Nanobody variants against a Streptomyces anti-sigma factor antagonist

The target was an anti-sigma factor antagonist from an unclassified Streptomyces.

Target sequence: MLRVTGELDHYTGPVLRQATEAALLDRGAGTVADLSGVQYCDSTGITVIINAHHRAEAIGTAFVIADSSPTMAELFKVLGLDQFLTCYPTVREAVAALTA

Starting nanobody, numbered sequentially along the chain: QVQLVETGGGLVQPGGSLRLSCAASGFTFSEHILGWARQVPGKGLEWVSYIAADGGPLYQDSVKGRFTISRDNAKSTVYLQMNSLKPEDTAVYYCATDHGFIGPPEAGLSWGQGTQVTVSS

Every structure and every effect on binding here was a computational call on a predicted interface, and none was measured.

Swapping in A52Q/D98L left the binder a far weaker predicted partner for the target than the starting design, which remained the reference. In the reference, A52 in CDR2 lay against target T47 and I50, while D98 in CDR3 hydrogen-bonded to both the side chain and backbone of target S43. The variant could not be placed reliably on the target. Glutamine may have crowded a small space, or leucine may have cost useful polar bonds, but the two effects could not be separated.

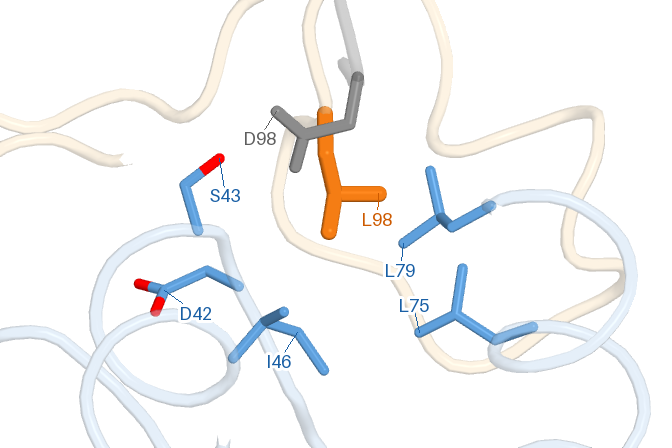
D98L, with the old side chain in gray, the new one in orange, and target D42, S43, I46, L75 and L79 in blue. Throughout, dashed lines are the polar contacts of just the one model drawn; the text counts only contacts that most of the models share.

Variant L58M had lower predicted affinity than the reference. L58 in CDR2 had rested against the hydrophobic target residues I50 and F84, and methionine gave no dependable pose to compare. Both side chains are nonpolar and similar in size, so the result suggested that the branched, less flexible shape of leucine mattered.

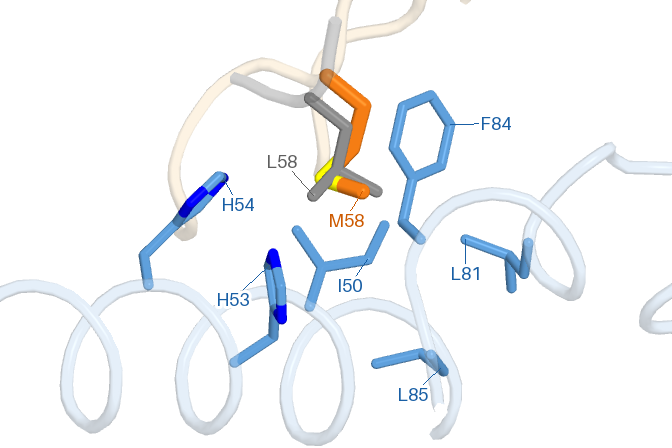
L58M beside target I50, H53, H54, L81, F84 and L85.

Y50W/F101V pushed predicted binding upward, and this variant became the reference. Y50 in CDR2 had hydrogen-bonded to the backbone of target L79 and contacted L79, L81 and F84. Tryptophan kept all of this except the L81 contact. In CDR3, F101 had only grazed target Y40 and C41, and valine grazed these and L75. The broad indole ring, which can also donate a hydrogen bond, plausibly suited the hydrophobic patch around L79, but the contacts alone did not show which mutation helped.

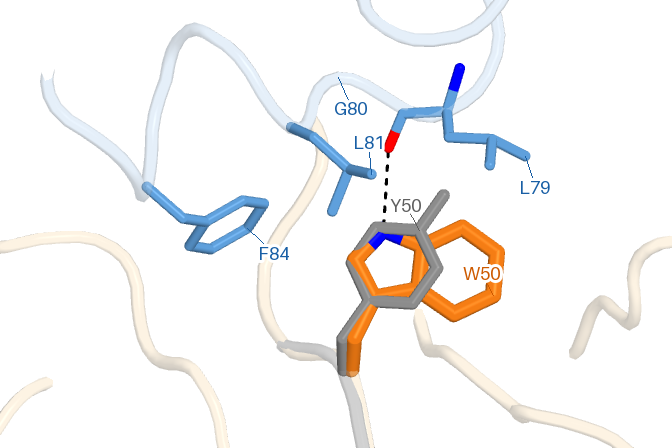
Y50W beside target L79, G80, L81 and F84.

The binder bearing W50Y/A53S underperformed the new reference in the prediction. Tyrosine at 50 recovered the contact with target L81. A53 in CDR2 had bonded to target T47 through its backbone, and serine added a side-chain hydrogen bond to the same residue. Binder W47 and I102 also gained contacts with target Q83 and M72, respectively. These additions did not explain the decline, and showed that a longer list of contacts need not mean a better interface.

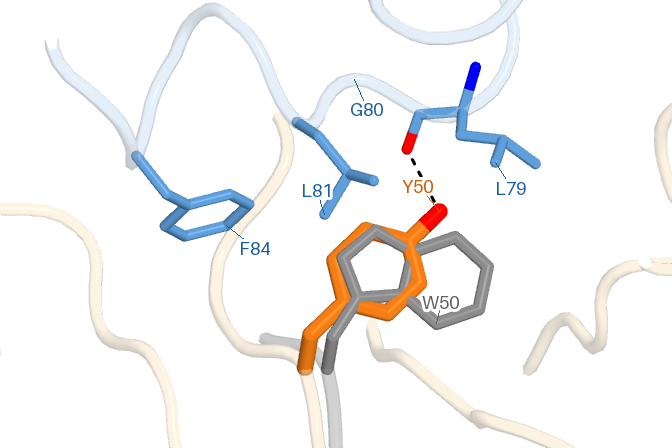
W50Y beside target L79, G80, L81 and F84.

Introducing L58F/G100L made modelled binding far weaker than that of the reference. L58 had sat against target I50 and F84, whereas G100 in CDR3 had only brushed target Y40, C41 and D42. No reliable pose emerged. An aromatic ring may have been too bulky at 58, although replacing a flexible glycine could also have disturbed CDR3.

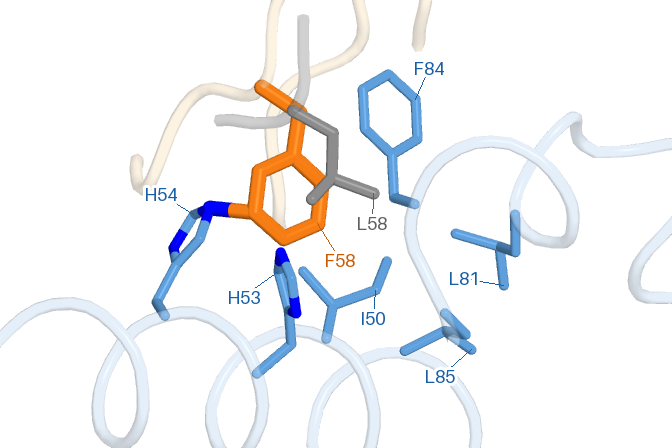
L58F among target I50, H53, H54, L81, F84 and L85.

For variant Y59W/G100R, computed affinity fell relative to the reference. Position 59 in CDR2 made only glancing contact with target F84, whether it held tyrosine or tryptophan. Arginine at 100 kept the faint contact with target Y40 but lost those with C41 and D42, forming no salt bridge with that aspartate. Neither larger side chain gained a firm contact, and these small differences left the decline unexplained.

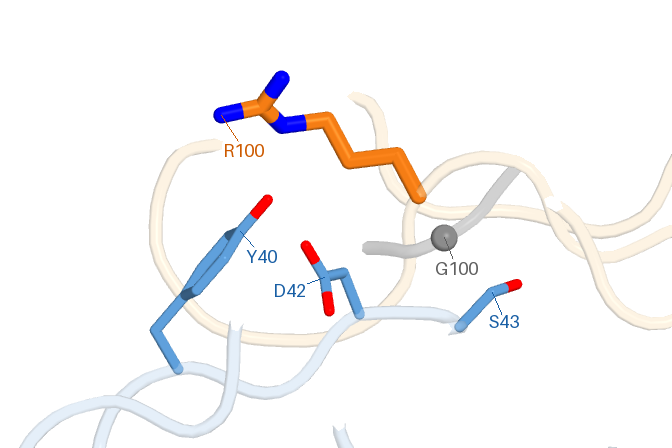
G100R near target Y40, D42 and S43.

L58N/D98L drove predicted binding far below the reference. Asparagine at 58 kept the contact with target F84 and hydrogen-bonded to H54, but let go of I50. Leucine at 98 replaced the aspartate's side-chain bond to target S43 with one from its own backbone, and leaned on I46 and L75. Elsewhere, binder W47, P57 and L109 lost their packing against target F84, H54 and V78, respectively. A polar amide on the hydrophobic surface facing 58 may have loosened the wider interface, but D98L could have shared the blame.

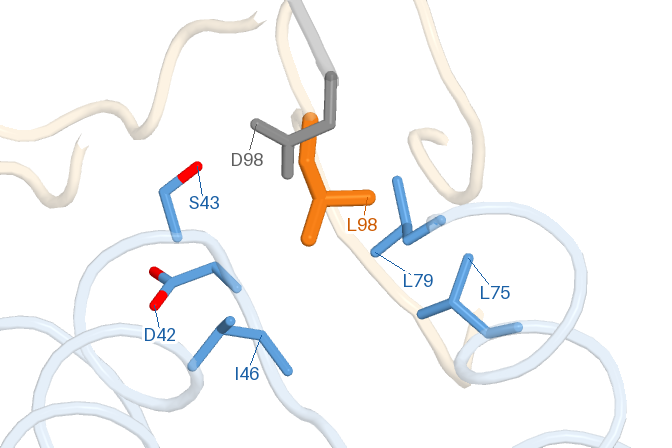
D98L among target D42, S43, I46, L75 and L79.

The binder carrying L58I/P105R was predicted to do worse than the reference. Isoleucine at 58 stayed on target F84 but traded I50 for H53 and L85. P105 in CDR3 had rested on target V78, whereas arginine found no lasting partner. Binder I33 also lost its backbone hydrogen bond and packing with target S43. Either the different branching at 58 or the loss of a rigid proline might have shifted how the binder sat.

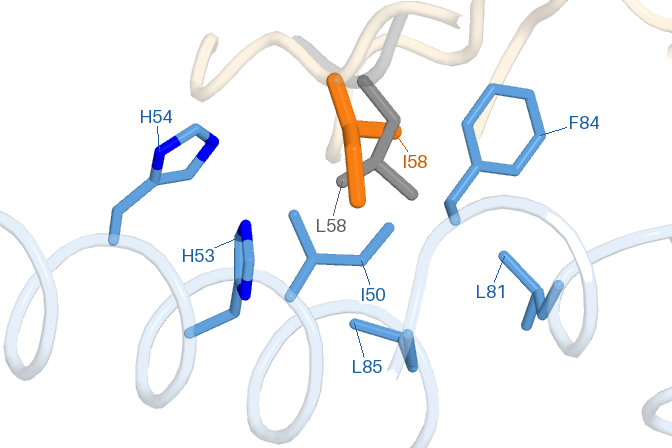
L58I among target I50, H53, H54, L81, F84 and L85.

Swapping in L58W left predicted binding far weaker than in the reference. The leucine's fit against target I50 and F84 gave way to a complex too uncertain to interpret. As the only mutation, the tryptophan accounted for the loss, probably because its ring system was too large for the site.

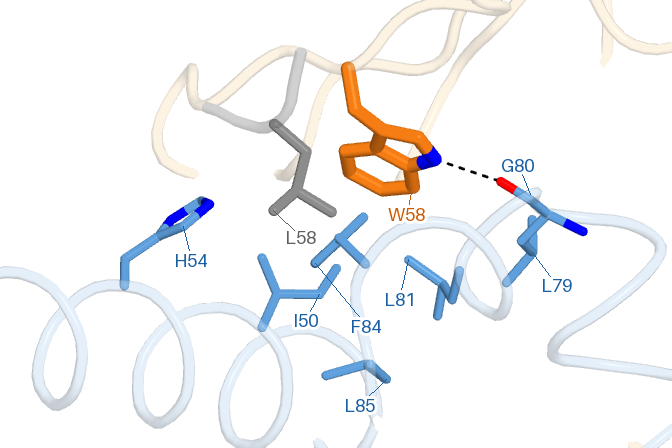
L58W near target I50, H54, L79, L81 and F84.

Variant L58K showed a large drop in computed affinity from the reference, again without a trustworthy pose. Lysine would have brought a charge to where leucine met target I50 and F84, and burying an unpaired charge is costly. Together with the methionine and tryptophan results, this suggested a site selective for both shape and hydrophobicity.

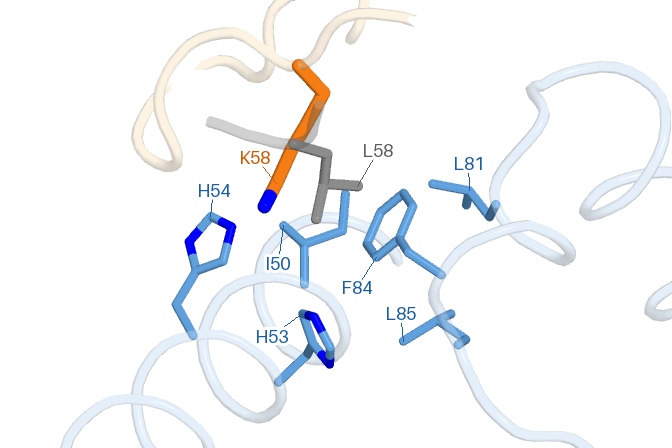
L58K near target I50, H53, H54, L81, F84 and L85.

I33Y/W50M moved modelled binding downward from the reference. I33 in CDR1 had contacted target S43 and I46, with a backbone hydrogen bond to S43. Tyrosine kept that bond and lay against I46 and L79. Methionine at 50 touched target G80 and F84 but lost the tryptophan's packing and hydrogen bond with L79, a bond its side chain cannot donate. Binder E31 and W47 gained backbone bonds to target S43 and Q83, while binder A53 lost its bond to T47 and binder P57 its packing on H54. The loss of the bond to L79 was a plausible cause, though neither mutation was isolated.

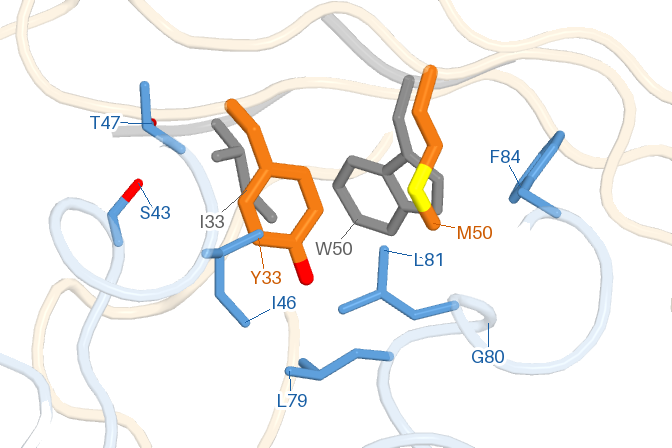
I33Y/W50M with target S43, I46, T47, L79, G80 and F84.

The binder bearing G100H/I102S performed much like the reference in the prediction and was not carried forward. G100 and I102 in CDR3 had only skimmed the target loop around Y40 and C41, and neither replacement made a persistent contact. There was apparently little to lose at this edge of the interface.

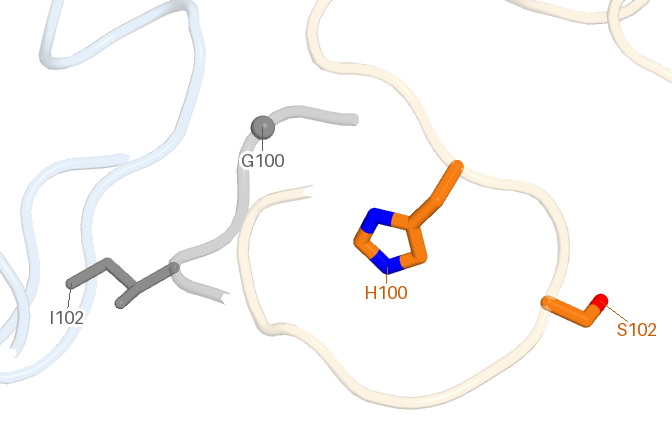
G100H/I102S, with the old binder laid onto the new pose and no target residue close enough to draw.

Introducing I33L/Y59V gave about equally good predicted binding, so the reference stood. Leucine at 33 held on to target I46 but lost the packing and backbone hydrogen bond with S43. Valine at 59 grazed target F84 as tyrosine had, suggesting that the aromatic ring there contributed little.

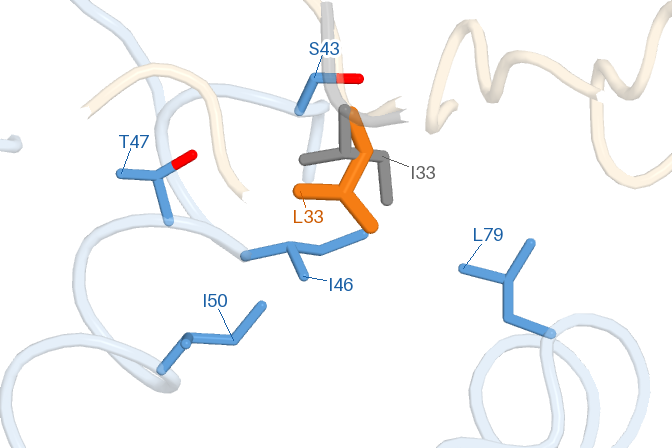
I33L beside target S43, I46, T47, I50 and L79.

Variant G100H/V101H roughly matched the reference in computed affinity and was set aside. Where glycine and valine had made only faint contacts, H100 settled against target L75 and H101 against target D42. Closer contact brought no net gain, perhaps because it only just repaid the cost of stripping water from the polar rings.

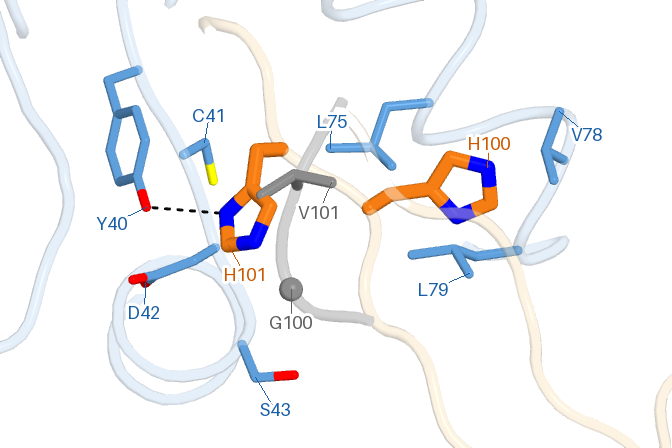
G100H/V101H with target Y40, C41, D42, S43 and L75.

I33L/W50Y pushed predicted binding below the reference. Leucine at 33 still touched target S43 but lost the hydrogen bond to it and the contact with I46. Tyrosine at 50 kept the bond to the target L79 backbone and the contacts with L79 and F84, adding L81. Binder W47 picked up target Q83, while binder P57 lost its packing on H54. Both variants that restored tyrosine at 50 had now fallen short, each with a different accompanying mutation.

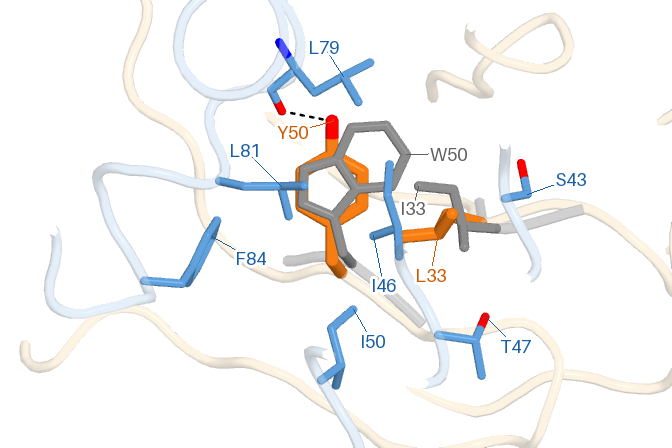
I33L/W50Y with target S43, I46, L79, L81 and F84.

The binder with I33L alone was predicted to perform like the reference, which was retained. Leucine lay against target S43 and I46 as isoleucine had, though without the backbone hydrogen bond to S43. That bond therefore seemed dispensable. The neutral result also pointed to W50Y as the likely cause of the preceding decline, supporting a preference for tryptophan at 50.

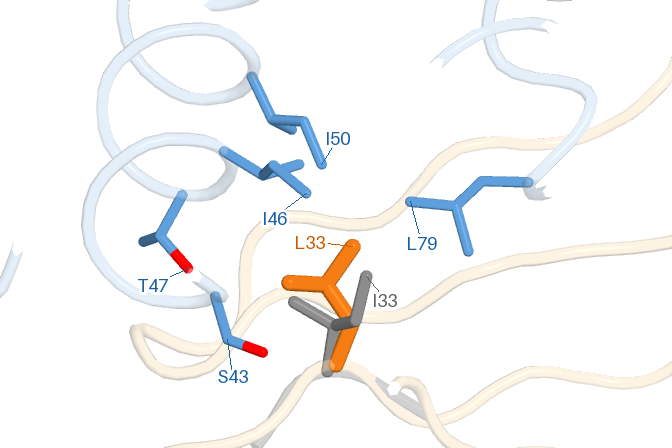
I33L among target S43, I46, T47, I50 and L79.

Swapping in D98H made the nanobody a far stronger predicted binder, and it became the reference. The aspartate had offered only a side-chain hydrogen bond to target S43. Histidine bonded to S43 through its backbone and lay against target L75 and L79, while binder H32 gained a contact with S43. A largely neutral ring probably suited these leucines better than a charged carboxylate. Leucine at 98 had also reached L75 in one variant, but it was only tried alongside A52Q or L58N, so those poor results could not establish whether histidine in particular was needed.

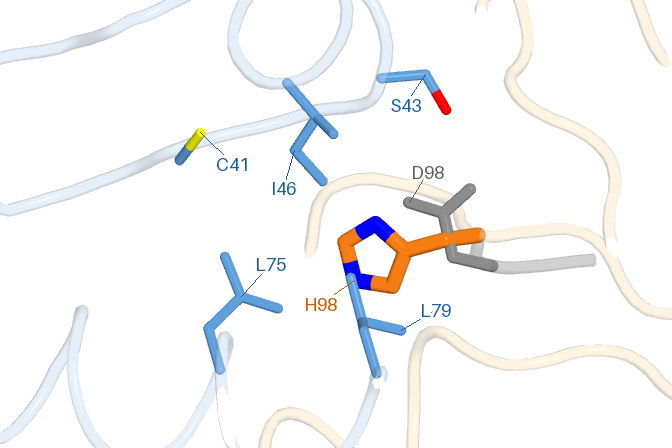
D98H among target C41, S43, I46, L75 and L79.

The best design overall was Y50W/D98H/F101V, with a confidently modelled interface and far better predicted binding than the starting nanobody.

Final sequence: QVQLVETGGGLVQPGGSLRLSCAASGFTFSEHILGWARQVPGKGLEWVSWIAADGGPLYQDSVKGRFTISRDNAKSTVYLQMNSLKPEDTAVYYCATHHGVIGPPEAGLSWGQGTQVTVSS

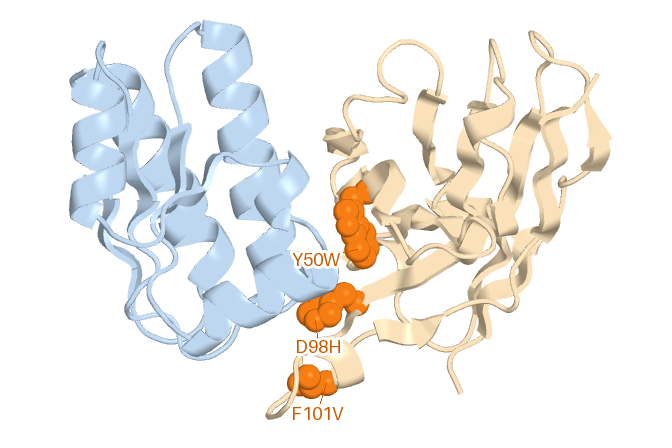
The whole final complex, with the target in pale blue, the binder in pale orange and the Y50W/D98H/F101V side chains as orange spheres.

Taken together, the predictions favored a binder that covered the target's hydrophobic helical surface, formed by I46, I50, L75, V78, L79 and F84, with well-fitted, uncharged side chains. The clearest gain came from histidine in place of aspartate at binder position 98, against target L75 and L79. Position 50 appeared to favor tryptophan, a broad ring able to hydrogen-bond to the L79 backbone. Position 58 favored leucine against target I50 and F84, and position 33 accepted either isoleucine or leucine against S43 and I46.

Around these, binder W47, P105 and L109 covered more of the surface near target V78 and L79 in the final model. Binder A52 and A53 sat against target T47, D54 paired with target R17 and N51, and P57 met target H54. None of these was mutated alone, so the case for keeping them rested mainly on their modelled contacts.

The predictions argued against flexible, bulky or charged replacements for L58 and, less directly, against tyrosine or methionine at 50. They gave little reason to enlarge the peripheral binder positions 59 and 100 to 102, where several substitutions were tolerated but added contact brought no predicted gain.